User: What is the starting design, and how does it sit on its target?

Reply: It is a 64-residue helical minibinder against a bacterial toxin YdaT domain-containing protein.

Target: MHSLAYQQGNKFSPTAMINQNRREPDSRALNIDGIRAAVRAWAADCRSREFVAALIVEEWRATGGTGLDIPTDSHRQMQKVFRWIDGDTEYAANNIRQLAPAIMSVLPLEYRNRLAPQNDTMSLIASALKECAEAKQAVLLDAPEHQKLKEVSEGIASLFRLMPEQVGPLMTMVTTMLGTM

Starting binder: SDEEEIQAALMIVAGIALADVFLNPSYAEIKAQFDKGREYLRENNMPLAEKILNEAERIYDALQ

Modelled complex:
Amino acid sequence: MHSLAYQQGNKFSPTAMINQNRREPDSRALNIDGIRAAVRAWAADCRSREFVAALIVEEWRATGGTGLDIPTDSHRQMQKVFRWIDGDTEYAANNIRQLAPAIMSVLPLEYRNRLAPQNDTMSLIASALKECAEAKQAVLLDAPEHQKLKEVSEGIASLFRLMPEQVGPLMTMVTTMLGTM
Amino acid sequence: SDEEEIQAALMIVAGIALADVFLNPSYAEIKAQFDKGREYLRENNMPLAEKILNEAERIYDALQ
């Protein structure tokens, strides 16, 4: 499961990095637009929205899903599911949130990797490490004071963006490091 | 879970990056911190986090 095949999925793909640059999810928010795009791409490759919708609904029902009025007819399932996938209302988004566990369960790995948190994570890590390298260079090369303040401030901000819900622990880490200097 | 592992990797990366900026450690000291992070992740059976940390180290090395 944690093999070379997993590592080859999409972490080093320029297309995956470009296509995944969704910058502002809430900490617990699902990437609804990413799910929509992944399902649309899967259905296009299968050349069958009906097949994709049927798999999603089958999994949703198998895992105890309730609260969505989804018909038993596969054509009507397709129409309803893809109305939500193609829609832009909060009602459609809420229905996708309810389907999301089932969608993620049946979504083939190629399309699921487009949504993988580690892809967003690696993009954020790369940005943070780059900003910190620039901060370090400004200090080491004795840049003008305003440049040093700017670069160090940007480095710190990039680290807090990595873990916006963990600002408290990150501040503790900074304080501890400064106390040992 | 995957989310817990991602958070562990991010905390380790953030800690290493902060140390790098504020304490001006040697390259060897930074590499030792990556090694300690991997050891922690192995001990806690966090293979996804370990993979993330390995890739973060590769990015760090490319920026040196």

The structures and all effects on binding are computed rather than measured. The binder's first helix lies along a largely hydrophobic surface, with Leu18 against target Leu159, Met173, Val174 and Met177, and Asp20 forming a salt bridge with target Lys136. Its third helix rests on target Met122, Ala126, Leu129 and Lys130. This design is the first incumbent, the best so far, against which replacements are compared.

User: Does replacing binder Leu18 with Pro enhance affinity?

Reply: No, predicted affinity is greatly diminished, and no reliable binding pose emerges. Proline probably both distorts the helix and removes the side chain that reaches four hydrophobic target residues.

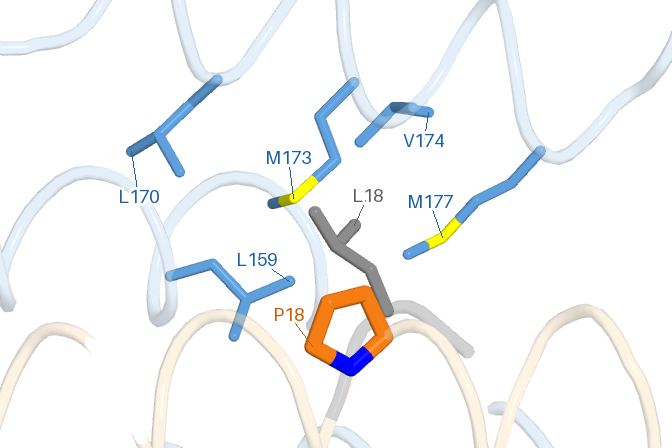
Leu18 to Pro near target Leu159, Met173, Val174 and Met177, with the old side chain gray, the new one orange and target residues blue. Each close-up shows one of several predicted models, with close polar atoms joined by dashes; the text goes by what most predictions agree on, which may be fewer bonds.

User: What happens to affinity with Pro47 to Thr?

Reply: Predicted affinity holds steady. Neither residue, in the binder's third helix, makes lasting target contact, though the pose shifts and binder Leu10 leaves target Thr121. Pro47 stays.

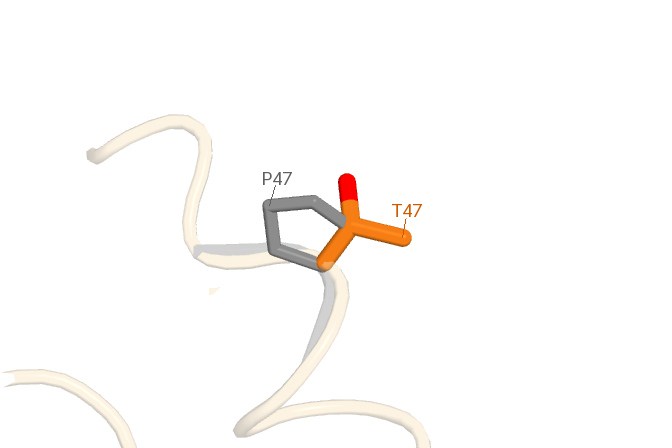
Pro47 to Thr, with the old binder laid onto the new pose and no target residue close enough to draw.

User: Is Leu10 to Lys a tighter or looser binder?

Reply: Tighter, by prediction. In the first helix, leucine touches target Thr121, Ile125, Leu162 and Met163. In a shifted pose, lysine keeps Thr121 and Leu162 and hydrogen-bonds to the Leu162 backbone. Its long chain plausibly preserves some packing while its tip adds a polar anchor. This design becomes the incumbent.

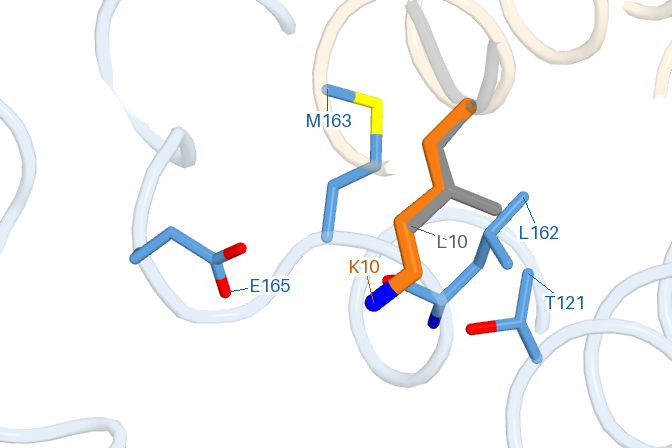
Leu10 to Lys near target Thr121, Leu162 and Met163, with the old binder laid onto the new pose.

User: Do Ile16 to Ala, Asp20 to Lys and Lys36 to Arg together improve on it?

Reply: No, modelled affinity is sharply diminished, with no dependable pose. Binder Ile16 and Lys36 only graze the target, whereas Asp20 pairs with target Lys136. Putting like charges together is a likely cause, but it isn't isolated.

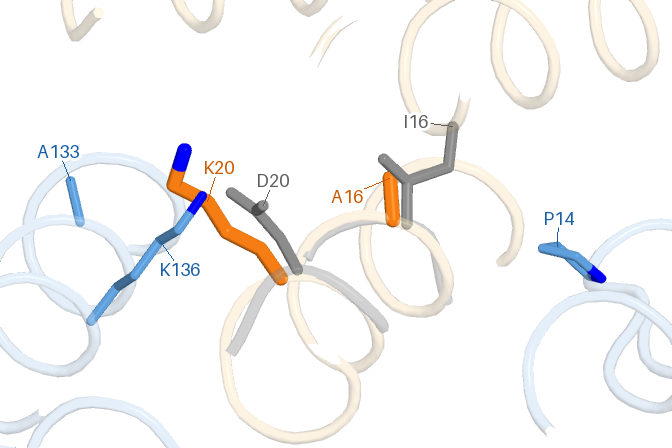
Asp20 to Lys and Ile16 to Ala near target Pro14, Ala133 and Lys136, laid onto the earlier pose.

User: What does Ala14 to Leu do to affinity?

Reply: Predicted affinity falls. Leucine presses against target Leu159, Met163 and Leu170, which alanine only brushes. But the pose shifts: although binder Asn24 gains a hydrogen bond to target Lys136, binder Val13, Ala17 and Leu18 lose target Leu129, Cys132 and Met173, respectively. The extra bulk may wedge the helix away.

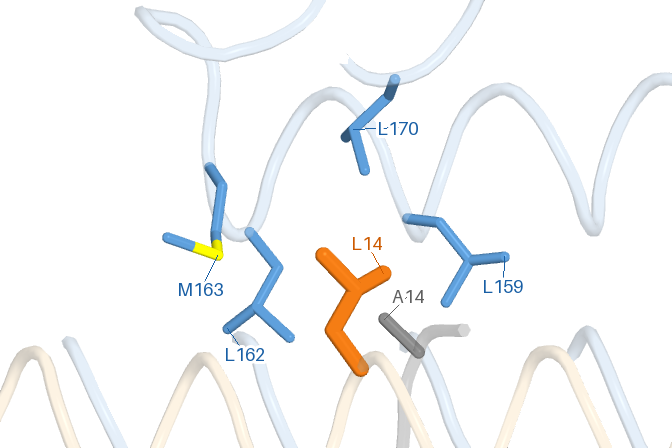
Ala14 to Leu among target Leu159, Leu162, Met163 and Leu170.

User: Is a design with Gly15 to Phe, Leu23 to Ser and Ile52 to Tyr tighter or looser?

Reply: Far looser, as computed, and it finds no convincing pose. All three original residues touch the target only lightly. Two new aromatic rings could crowd the interface, but the contacts don't identify a culprit.

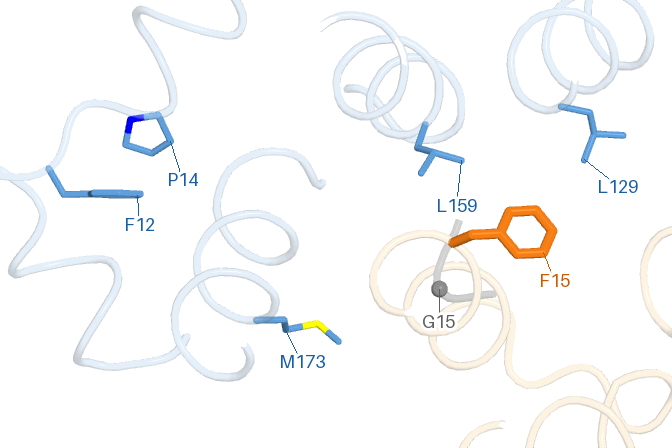
Gly15 to Phe near target Phe12, Pro14 and Met173.

User: Do Gly15 to Arg, Ala19 to Val and Val21 to Ile enhance affinity?

Reply: Yes, predicted affinity is enhanced. Along the first helix, Arg15 and Val19 turn glancing contacts with target Met173 and Met177, respectively, into firm ones, while Ile21 keeps target Cys132 and Ala135. The pose shifts, and binder Ala17 gains target Leu159. Fuller packing may explain the gain, though no single replacement can be credited. All three enter the incumbent.

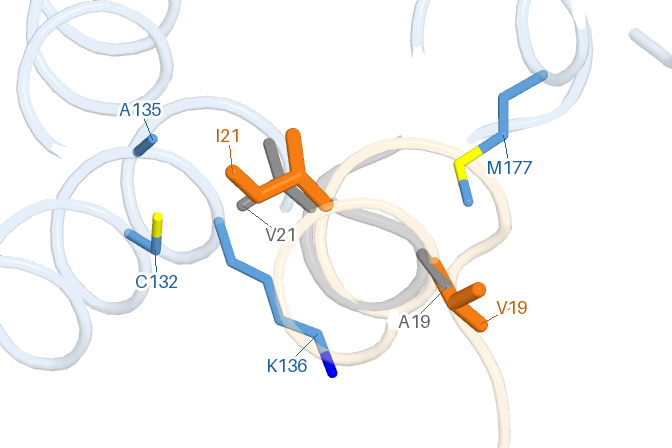
Val21 to Ile and Ala19 to Val near target Cys132, Ala135 and Met177, with the old binder laid onto the new pose.

User: What happens with Ala17 to Arg, Arg58 to Ala and Tyr60 to Phe?

Reply: Expected affinity falls steeply, and the pose becomes uncertain. Binder Arg58 and Tyr60 have little target contact, but Ala17 nestles against target Cys132 and Leu159. A long, charged arginine probably fits poorly there, although the other replacements may contribute.

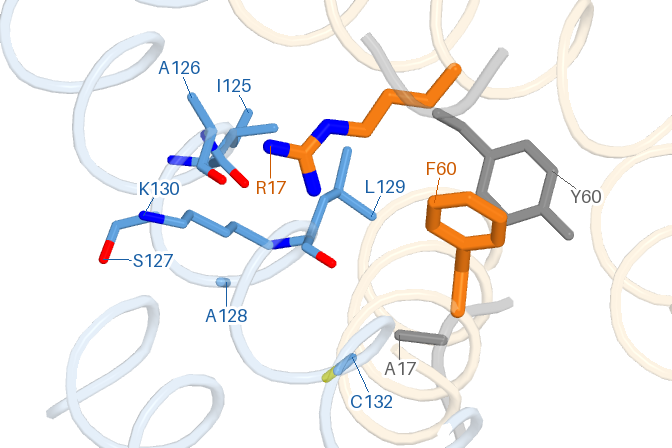
Ala17 to Arg and Tyr60 to Phe near target Ile125, Leu129 and Cys132, laid onto the earlier pose.

User: Is Ala17 to Val alone tighter or looser?

Reply: Looser, in the prediction. Valine keeps target Cys132 and Leu159. Binder Val13 trades target Leu129 for Ile125, and binder Lys10 and Ala14 gain contacts, so lost packing hardly explains it. Valine's branched side chain may suit this spot, or the helix, less well than alanine.

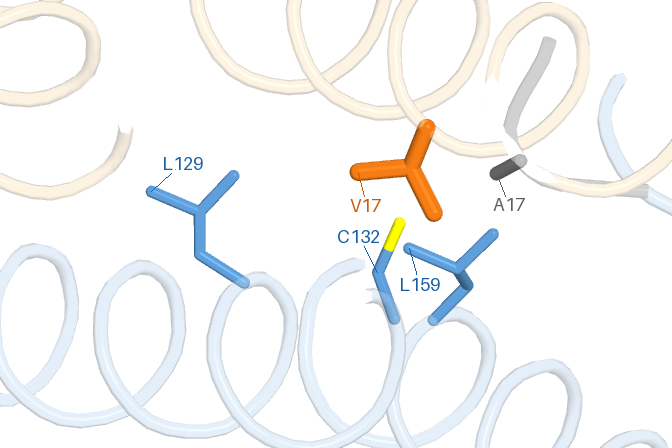
Ala17 to Val beside target Leu129, Cys132 and Leu159.

User: Do Met11 to Tyr, Asp20 to Ala and Phe22 to Ile beat the incumbent?

Reply: No, computed affinity is much diminished, and the pose shifts. Tyr11 loses target Gln166, Ala20 gives up the salt bridge to target Lys136, and Ile22 loses target Ile156 and Leu178. Both the missing charge pair and the missing ring could matter.

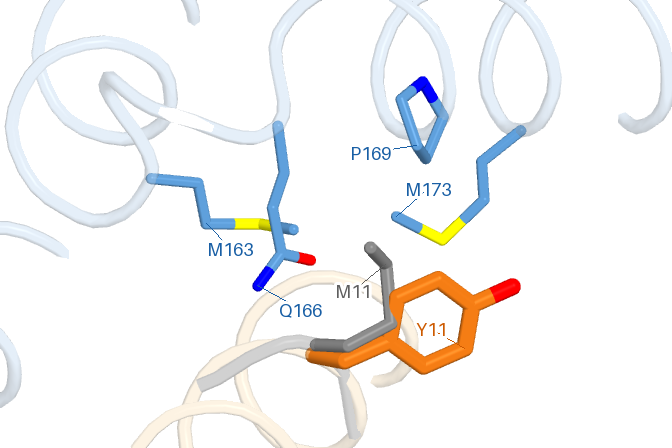
Met11 to Tyr near target Met163, Gln166, Pro169 and Met173.

User: How does affinity respond to Met11 to Gln?

Reply: It is predicted to hold steady. Glutamine, similar in length, keeps target Met163, Gln166 and Met173 and adds a hydrogen bond to Gln166, while binder Arg15 loses target Met173. These changes may cancel. Met11 stays.

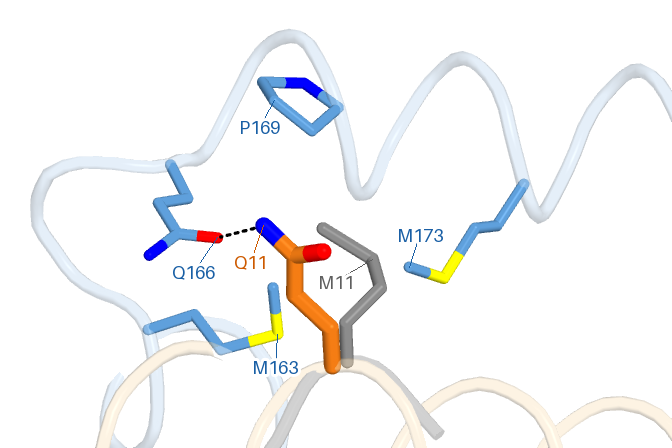
Met11 to Gln near target Met163, Gln166, Pro169 and Met173.

User: Is Leu18 to Tyr tighter or looser?

Reply: Much looser, as modelled, with no trustworthy pose. Tyrosine's ring and hydroxyl probably overfill the nonpolar site between target Leu159, Met173, Val174 and Met177. Taken with the proline result, this suggests leucine fits closely.

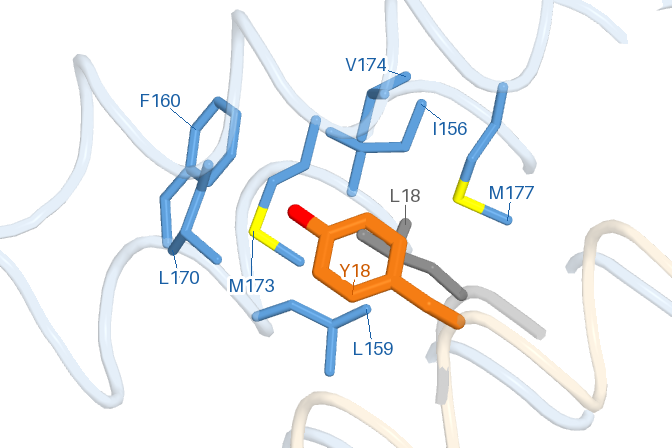
Leu18 to Tyr among target Leu159, Phe160, Met173, Val174 and Met177.

User: Does Arg58 to Lys enhance affinity?

Reply: No, predicted affinity is comparable. This third-helix position keeps its charge and makes no persistent target contact either way, though binder Val13 gains target Ile125. Arg58 stays.

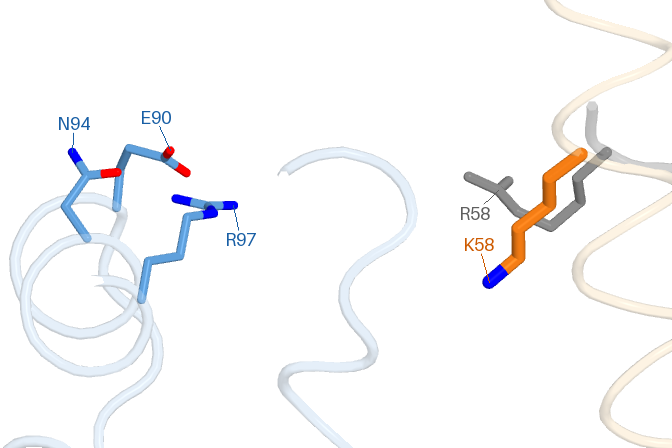
Arg58 to Lys, with target Glu90, Asn94 and Arg97.

User: What happens with Gln7 to Val?

Reply: Predicted affinity rises. Early in the first helix, glutamine's hydrogen bond to target Gln166 gives way to valine's nonpolar contact with it, and binder Met11 loses Gln166. The hydrogen bond may be worth little if water competes for it, but the contacts leave the reason open. Val7 joins the incumbent.

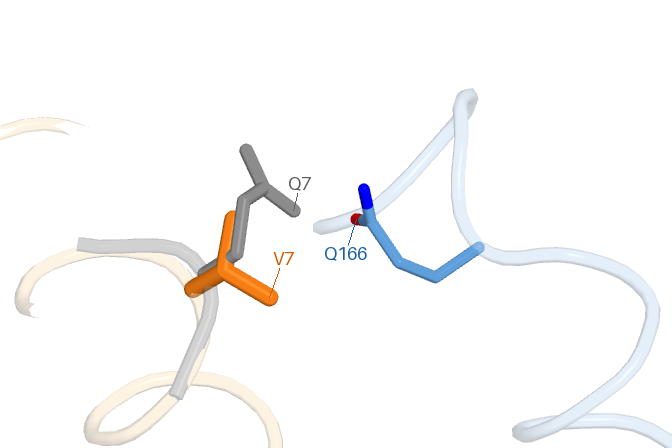
Gln7 to Val beside target Gln166.

User: Is Leu63 to Ile tighter or looser?

Reply: Neither; modelled affinity roughly matches the incumbent's. At the third helix's end, isoleucine keeps target Leu129 and adds Lys130. Binder Tyr60 gains target Leu129, while binder Lys51 loses target Asp33. Either hydrophobic isomer seems adequate, and Leu63 stays.

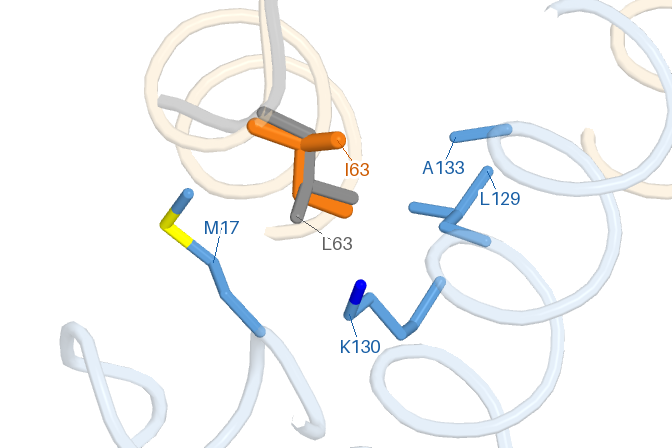
Leu63 to Ile near target Leu129, Lys130 and Ala133.

User: Do Arg15 to Met, Ile21 to Tyr and Leu23 to His enhance affinity?

Reply: No, predicted affinity is greatly diminished. Met15 only skims target Met173, Tyr21 leaves target Cys132 for Lys136 and Val139, and His23 exchanges target Met177 for a hydrogen bond to Thr180. The pose shifts, pulling binder Phe22 off target Val152 and Ile156. The new contacts apparently cannot repay that lost packing, though the replacements' separate effects are unknown.

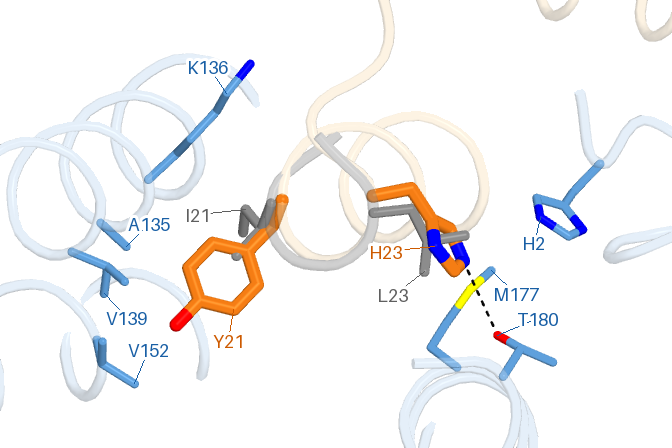
Ile21 to Tyr and Leu23 to His near target Ala135, Lys136, Val139, Met177 and Thr180.

User: Which design comes out best overall?

Reply: The one carrying Gln7 to Val, Leu10 to Lys, Gly15 to Arg, Ala19 to Val and Val21 to Ile. It is predicted to bind far better than the start, with a confidently modelled interface.

Final binder: SDEEEIVAAKMIVARIALVDIFLNPSYAEIKAQFDKGREYLRENNMPLAEKILNEAERIYDALQ

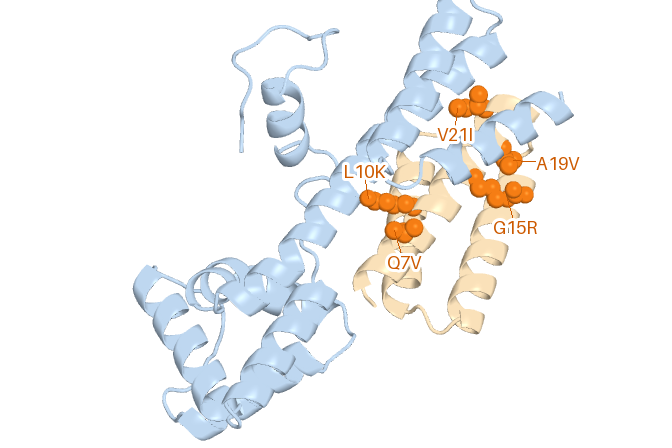
The final complex, with the target pale blue, the binder pale orange and the side chains that differ from the start as orange spheres.

User: What does this target want from a binder?

Reply: The predictions favor a closely fitting first helix. Leu18 and Phe22 cover the hydrophobic surface around target Ile156, Leu159, Met173 and Met177, while positions 14 and 17 do best as small alanines. Lys10 hydrogen-bonds to the target's Leu162 backbone, Asp20 pairs with target Lys136, and Val7 meets target Gln166. Arg15, Val19 and Ile21 are favored as a set, and position 11 accepts methionine or glutamine. The third helix adds Ile59 and leucine or isoleucine at 63 against target Leu129.

The predictions argue against proline or tyrosine at 18 and extra bulk at 14 or 17. Less certainly, since these come from combined replacements, they disfavor losing the acid at 20 or the ring at 22, and adding aromatics at 15 or 21.